Client: The target is a DUF5085 domain-containing protein from Lactobacillales, possibly just one domain of it.

Target sequence: MRYRVAEGVGNRDSFFVENVVRRRQTFHFSEMTERLDSFMHAVQALGLHPNDTLFYSLNNTPYDENVDIEFFLPVKETYVESDEFIFSSYFEMNNMILTTVDNNYETLTEVAYARLLWTLEANNKEMNTPFYHILPADGSGQVIVFLGYAY

Starting minibinder: MAEKFSSRAEILEALEAAFKAAKDSDDPEASHQYIVELMRQLMELMVDRYERRFRRHGLRPLRR

Modelled complex:
């Protein structure tokens, strides 16, 4: 076998969503729930209508206590102008690998990062994006962790 | 007592063994923490690659 893949890691050709409100902040990881709630309150305060599940990126190292996180929410509105958000008409990623995390513990998420990084390095690929996390809509399911790679 | 590896190949072999060991571990928290430590060593060893990636995509550089 020429390619090696960590257990639970899969490939996907692309991820594409339209009409995304975004907010990027740096904060201590213990504030994650408060910051996520603040983002969603701003969405509600503007009367925006979610069109898909919230996702976020971790834009710095996965073991740093101060996290650089960007929240993304696809909305039904085709244009949003607000001091609360950056609006993008689309978000697209190609050449991606992903894995899932049951029982959303912090340590299990970092193990997911290790599985993804190992898979890239074992195949001489470069990580080309931050780690992205798709949160389950009902809170009871799995978190999908994904990233894009380059040859 | 944690071993620090000096090569990419050694860390990748250690990670593979650690993934397998964690599957049947009597102490899964310790097994997961070891995996995370190995991941940290890998990223620190390859910092130039990760810094280049952050510059290309506008992300902040990795911290050690």
């Amino acid at each position: 076998m020429r390619y090696r893949v960590a257990e639970g890691v899969g490939n996907r050709d692309s991820f594409f969503v339209e009409n995304v409100v975004r907010r990027r902040q740096t904060f201590h990881f213990s504030e994650m729930t408060e910051r996520l709630d603040s983002f969603m309150h701003a969405v509600q305060a503007l009367g925006l209508h979610p069109n898909d599940t919230l996702f976020y990126s971790l834009n710095n190292t996965p073991y740093d206590e101060n996290v650089d996180i960007e929240f993304f929410l696809p909305v039904k509105e085709t244009y949003v102008e607000s001091d609360e958000f950056i609006f993008s008409s689309y978000f697209e990623m190609n050449n991606m690998i992903l894995t899932t995390v049951d029982n959303n513990y912090e340590t299990l998420t970092e193990v997911a990062y290790a599985r993804l990084l190992w898979t890239l390095e074992a195949n001489n690929k470069e990580m080309n994006t931050p780690f992205y996390h798709i949160l389950p809509a009902d809170g009871s399911g799995q978190v999908i962790v994904f990233l894009g790679y380059a040859y | 007592m944690a071993e620090k590896f000096s090569s990419r190949a050694e860390i990748l072999e250690a990670l593979e063994a650690a993934f397998k060991a964690a599957k049947d571990s009597d102490d899964p928290e310790a097994s997961h923490q070891y995996i995370v430590e190995l991941m940290r060593q890998l990223m620190e060893l390859m910092v130039d690659r990760y810094e280049r990636r952050f510059r290309r995509h506008g992300l902040r550089p990795l911290r050690r």

Consultant: All structures and changes in binding here are computed predictions, unconfirmed by measurement.

Client: I'm thinking about Arg8 to Leu with Glu16 to Arg for the binder. Worth it?

Consultant: Probably not; binding is predicted to fall sharply. In the binder's first helix, Arg8 forms a salt bridge with target Glu121 and hydrogen-bonds to its backbone and to Asn124. Glu16 pairs with target Arg4 and rests against Trp118. The mutant has no reliable pose. Leucine cannot make those polar bonds, and arginine may repel Arg4, but neither substitution can be blamed separately.

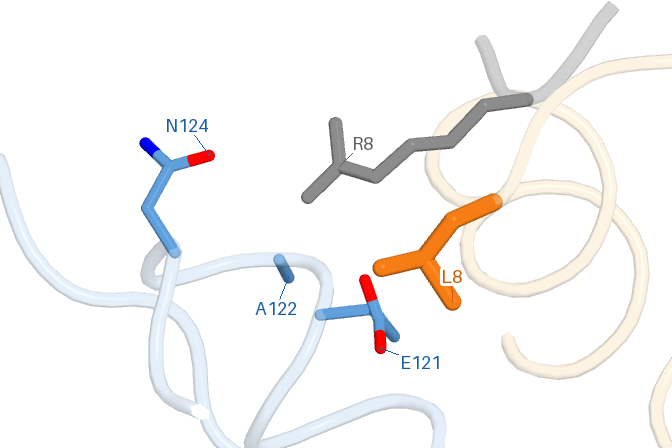
Arg8 to Leu overlaid on the earlier pose, with the old side chain gray, the new one orange, and target Glu121, Ala122 and Asn124 blue. These views use one predicted model apiece and draw its polar contacts as dashes; the discussion ignores those that don't recur across predictions.

Client: Would the Arg53 to Val mutant bind less well than the incumbent, our best design so far?

Consultant: No, it is predicted to bind better. Arg53, in the binder's second helix, lies against target Met127 and Asn128. Valine keeps both contacts and adds Thr129, so a compact nonpolar side chain may fit this target loop more snugly. This mutant becomes the incumbent.

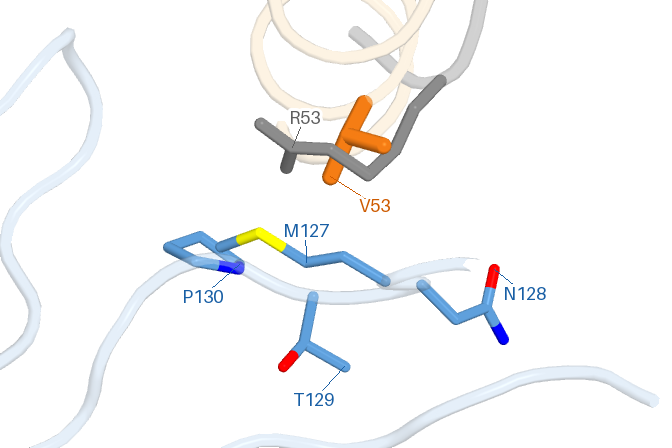
Arg53 to Val beside target Met127, Asn128, Thr129 and Pro130.

Client: Does Leu59 to Phe with Leu62 to Pro reduce the binder's affinity?

Consultant: No, predicted affinity stays about the same. Both sit in the binder's tail. Phenylalanine reaches target Asn60 and Asp68 where leucine had no stable contact, while proline gives up a faint touch on target Arg22 and Ser88. Binder Arg56 also gains a hydrogen bond to target Asn128. With no net benefit, the incumbent stays.

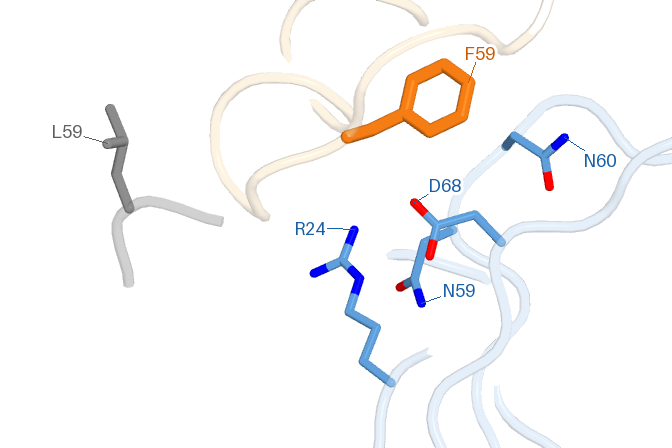
Leu59 to Phe near target Arg24, Asn59, Asn60 and Asp68, with the old binder overlaid on the new pose.

Client: Is Leu59 to Phe worth making alone?

Consultant: Not for binding; no change is expected. This time the ring only grazes target Arg24, and the Arg56 bond appears again. The ring's shifting partners suggest that the tail offers it no settled site. Leucine stays.

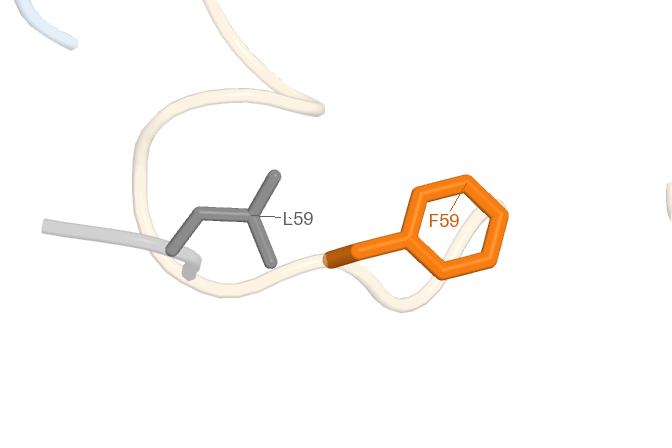
Leu59 to Phe, with the old binder overlaid on the new pose and no target residue near enough to draw.

Client: Would the Phe54 to Asn mutant bind less well than the incumbent?

Consultant: Yes, less well in the prediction. Late in the second helix, Phe54 nestles among target Asn59, Asn60, Thr61, Met127 and Pro130. Asparagine holds none of them steadily. It is probably too small and polar to span these two target loops, so we keep phenylalanine.

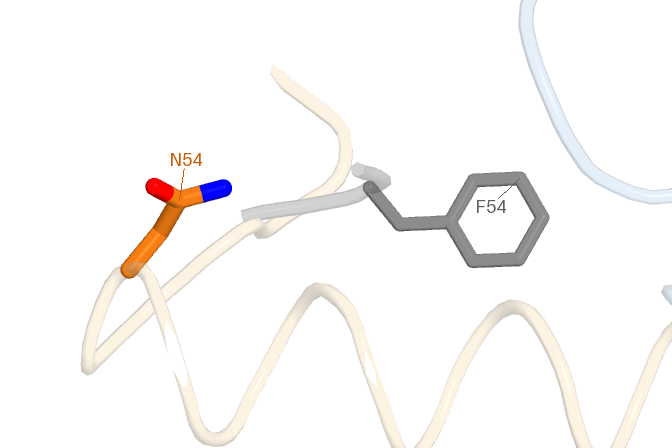
Phe54 to Asn, with the old binder overlaid on the new pose and no target residue within drawing range.

Client: Does His32 to Asp reduce affinity for the target?

Consultant: No, it leaves the computed affinity about as is. His32, early in the second helix, touches target Thr107, Leu108 and Val111. Aspartate retains only Val111, which suggests that the other contacts contribute little. The incumbent is unchanged.

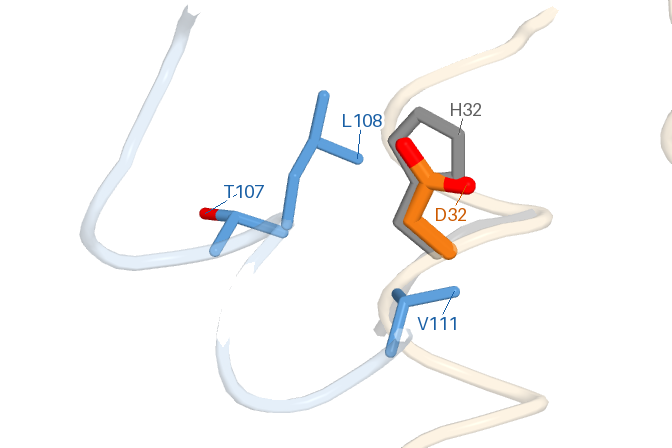
His32 to Asp beside target Thr107, Leu108 and Val111.

Client: I'm considering Glu29 to Ser. Worth it?

Consultant: Not for binding, which is predicted to hold level. Glu29, near the start of the second helix, only brushes target Thr107, and serine makes no lasting contact. Binder His32 also loses Thr107, while Glu44 gains target Tyr63, and Arg56 and His57 hydrogen-bond to target Asn128. The position looks peripheral, and we leave it alone.

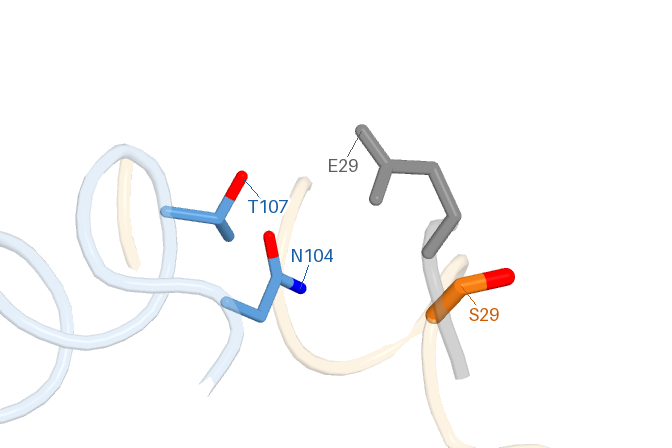
Glu29 to Ser near target Asn104 and Thr107.

Client: Would the Arg40 to Tyr mutant bind less well?

Consultant: No, it is expected to bind about as well. Midway along the second helix, Arg40 leans on target Tyr63 and forms a salt bridge with Glu110. Tyrosine touches both and hydrogen-bonds to Glu110. A neutral donor apparently can stand in for the charge, but it does not displace the incumbent.

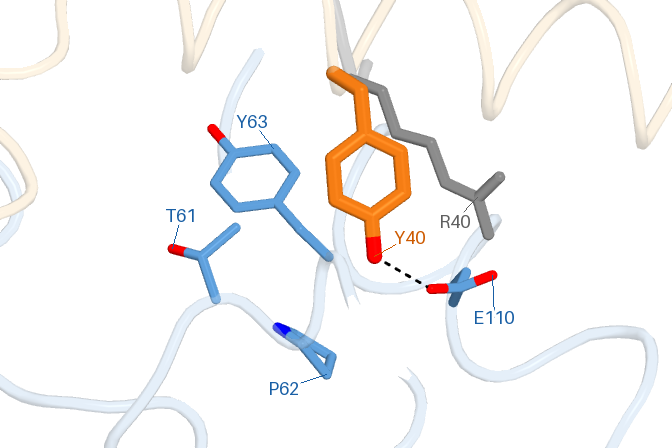
Arg40 to Tyr among target Thr61, Pro62, Tyr63 and Glu110.

Client: Does changing the binder's Arg63 to Tyr reduce affinity?

Consultant: No, modelled affinity hardly moves. This tail residue makes a backbone-to-backbone hydrogen bond with target Ser89, whereas tyrosine finds no regular partner. Binder Arg56 and His57 gain bonds to target Asn128, which may compensate, or the tail's bond may simply matter little. Arginine stays.

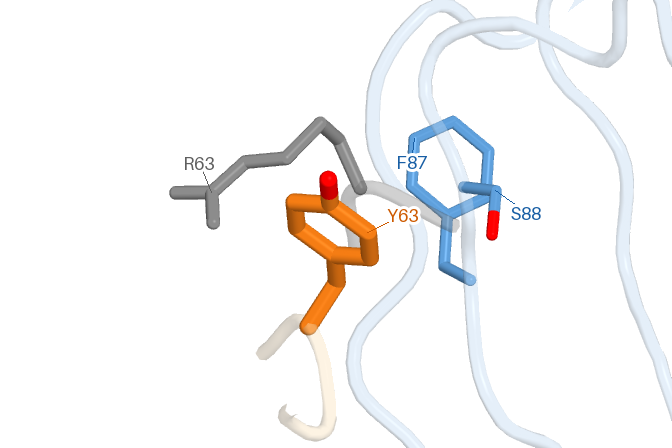
Arg63 to Tyr near target Phe87 and Ser88, with the old binder overlaid on the new pose.

Client: What about Leu15 to Glu? Worth it?

Consultant: Probably not; a large fall in binding is predicted. Leu15, in the first helix, presses against target Trp118, and with glutamate no dependable pose emerges. The likely cost is burying a charge where a nonpolar side chain met the tryptophan ring. We keep leucine.

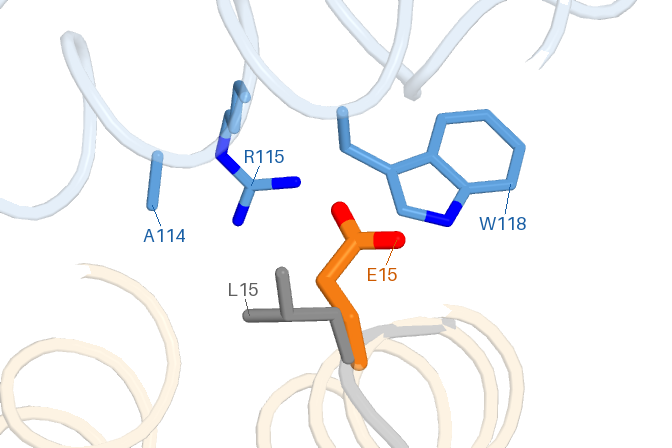
Leu15 to Glu overlaid on the earlier pose, beside target Ala114, Arg115 and Trp118.

Client: Would the Leu15 to Tyr mutant bind less well than the incumbent?

Consultant: Yes, far less well by prediction. Leucine's contact with target Trp118 again gives way to an uncertain pose. Tyrosine is uncharged, so charge cannot explain both results. The site seems to need leucine's size and nonpolar character, perhaps also to hold the binder's helices together. Leu15 remains.

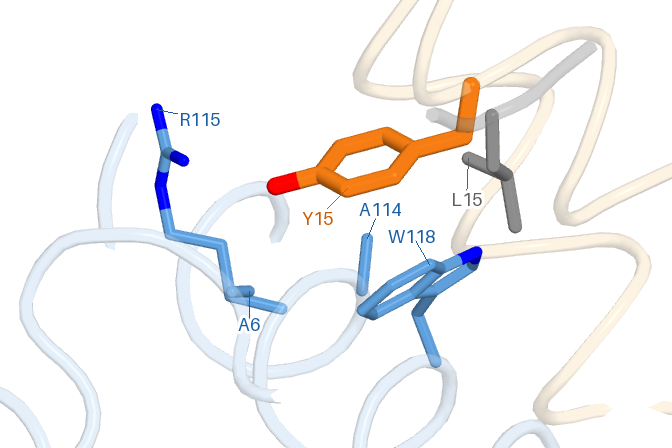
Leu15 to Tyr overlaid on the earlier pose, near target Ala6, Ala114, Arg115 and Trp118.

Client: Does Met43 to Ala reduce affinity?

Consultant: Yes, it reduces predicted affinity greatly. From the second helix, Met43 reaches target Pro62, Tyr63 and Leu117, while alanine scarcely meets Tyr63. Binder Arg40 also loses target Tyr63, and Met46 loses target Glu121. Removing the long nonpolar side chain probably leaves a hollow and loosens its neighbours, so methionine stays.

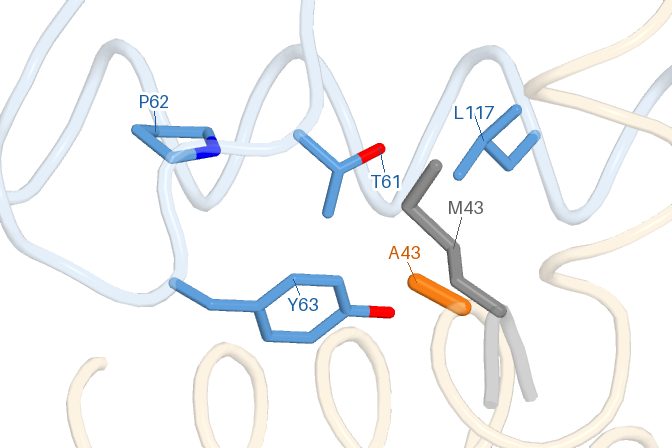
Met43 to Ala facing target Thr61, Pro62, Tyr63 and Leu117.

Client: I'm thinking about His32 to Asp together with Pro61 to Leu. Worth it?

Consultant: Not for binding; no real change is expected. As before, aspartate keeps target Val111 and gives up Thr107 and Leu108. At binder position 61, in the tail, neither proline nor leucine engages the target consistently. Neither substitution is carried forward.

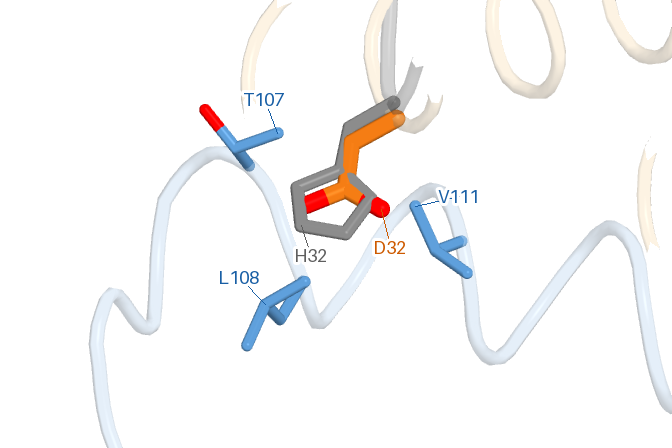
His32 to Asp, from the double mutant, beside target Thr107, Leu108 and Val111.

Client: Would the Arg60 to His mutant bind less well?

Consultant: No, about as well, according to the prediction. Arg60 in the tail has no steady partner, and histidine settles against target Arg24. A contact from a presumably mobile tail seems to add little, and the incumbent stands.

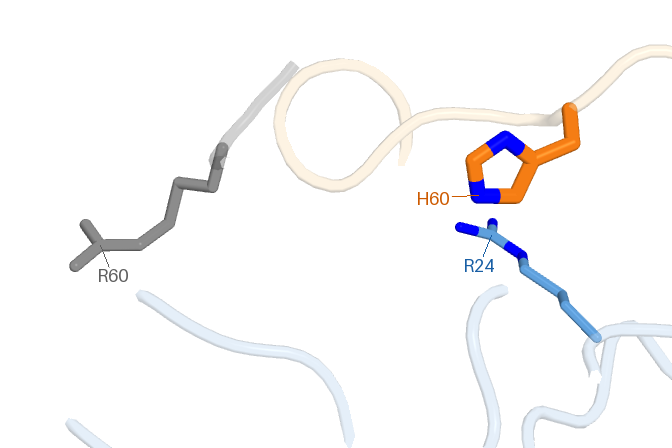
Arg60 to His beside target Arg24, with the old binder overlaid on the new pose.

Client: Does Leu15 to Tyr with Arg40 to Gln reduce affinity?

Consultant: Yes, the predicted drop is large. The incumbent has Leu15 on target Trp118 and Arg40 on target Tyr63 and Glu110, but the mutant cannot be placed with confidence. Tyr15 alone had the same effect, so this says little about glutamine. We take neither.

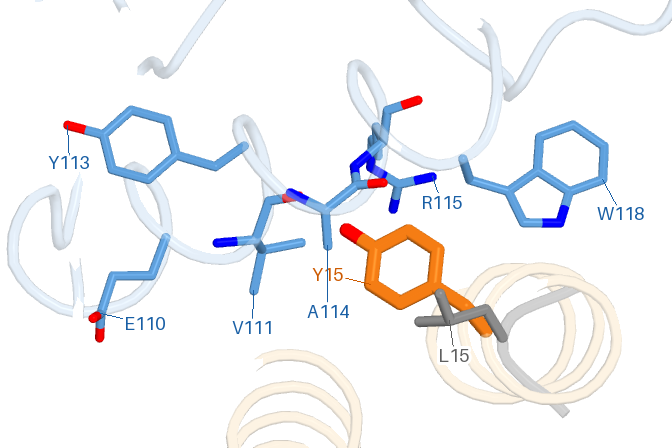
Leu15 to Tyr, from the double mutant, overlaid on the earlier pose near target Val111, Ala114, Arg115 and Trp118.

Client: How about Val36 to Ile with Arg40 to His? Worth it?

Consultant: Probably, yes. A gain in binding is predicted. The two sit a turn apart on the second helix. Valine touches only target Glu110, while the larger isoleucine also reaches Thr107 and Val111. Histidine keeps target Tyr63 and replaces the Glu110 salt bridge with a hydrogen bond. Binder Met39, Met43 and Glu44 also gain contacts with target Glu110, Phe131 and Tyr63, respectively. Closer packing is a plausible cause, though the credit belongs to the pair. Both join Val53 in the new incumbent.

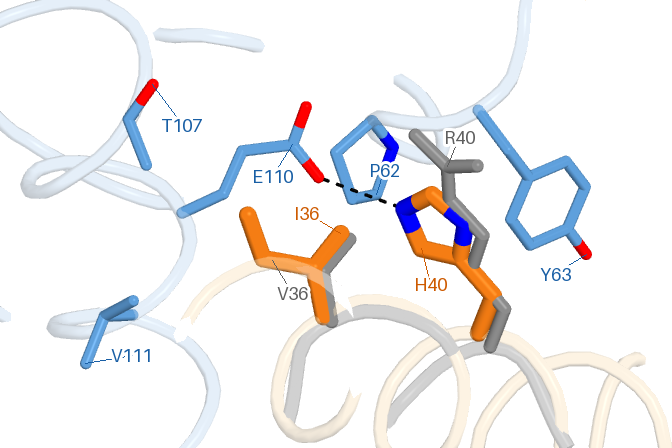
Val36 to Ile and Arg40 to His against target Pro62, Tyr63, Thr107, Glu110 and Val111.

Client: Would the Arg49 to His mutant bind less well than this incumbent?

Consultant: Yes, it is predicted to bind much less well. Arg49, on the second helix, forms a salt bridge with target Glu121. Histidine, shorter and mostly neutral, touches target Glu126 instead. Farther away, binder Met39 and His40 lose their links to target Glu110, and Met43 loses Phe131. The bridge may help seat the whole helix, so arginine stays.

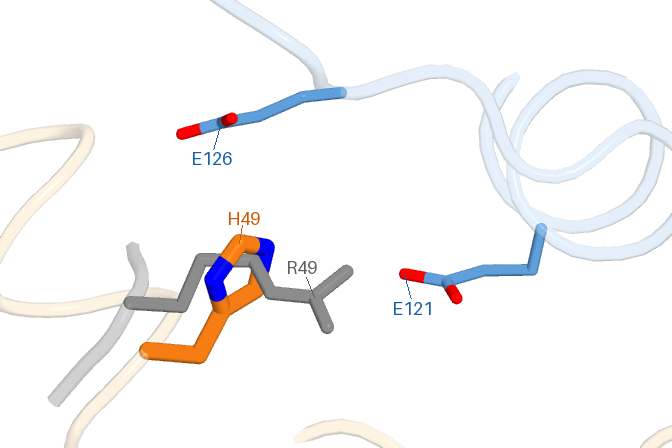
Arg49 to His near target Glu121 and Glu126.

Client: Does Glu16 to Lys with Arg63 to Lys reduce affinity?

Consultant: Yes, it reduces the computed affinity. Lys16 still lies on target Trp118 but loses the salt bridge to Arg4. Binder Ile36, Met39 and Met43 also lose target Thr107, Glu110 and Phe131, respectively. Neither residue at binder position 63 has a stable contact here, so the charge reversal is the likelier cause, though it is not isolated. The incumbent stays.

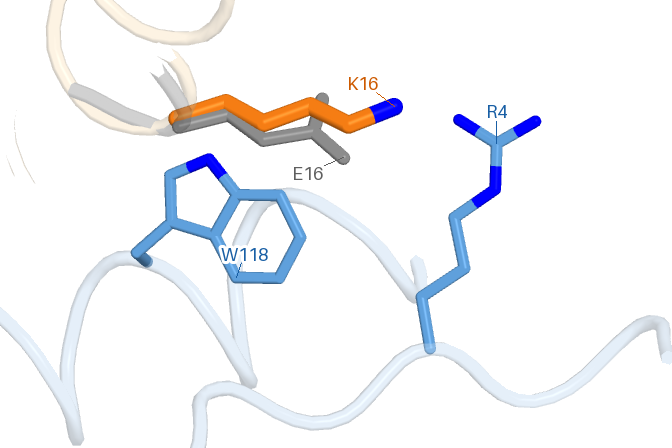
Glu16 to Lys beside target Arg4 and Trp118.

Client: Which design is best overall?

Consultant: The one carrying Arg53 to Val, Val36 to Ile and Arg40 to His. It is predicted to bind far better than the starting design, with a confidently modelled interface.

Final sequence: MAEKFSSRAEILEALEAAFKAAKDSDDPEASHQYIIELMHQLMELMVDRYERVFRRHGLRPLRR

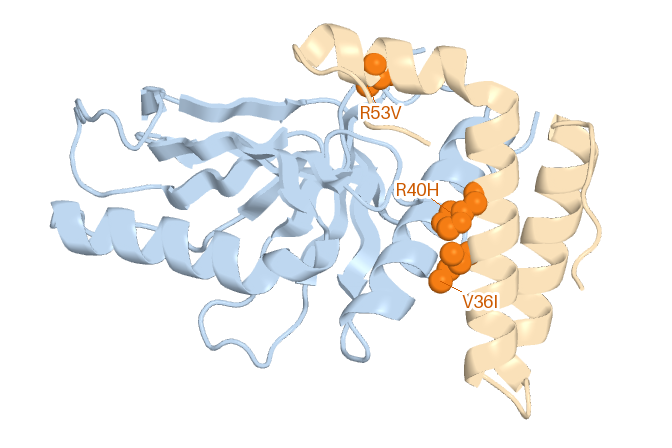
The final complex, with the target pale blue, the binder pale orange, and side chains that differ from the start as orange spheres.

Client: So what does this target want from a binder?

Consultant: The predictions favor nonpolar packing along the target helix that carries Trp118 and against its neighbouring loops. That means leucine at binder position 15, a long side chain like methionine at 43, a large ring like phenylalanine at 54, and compact valine at 53. Ile36 with the hydrogen-bond donor His40 suits the area around target Glu110. Binder Leu12, Phe19 and Met39 also line the interface, though their importance is untested.

They also favor matched charges: binder Arg49 opposite target Glu121 and, on evidence from double mutants only, Arg8 opposite Glu121 and Glu16 opposite target Arg4. Substitutions at binder positions 29 and 32 and in the tail offer little. Avoid charge or extra bulk at 15, shrinking 43 or 54, and breaking those salt bridges.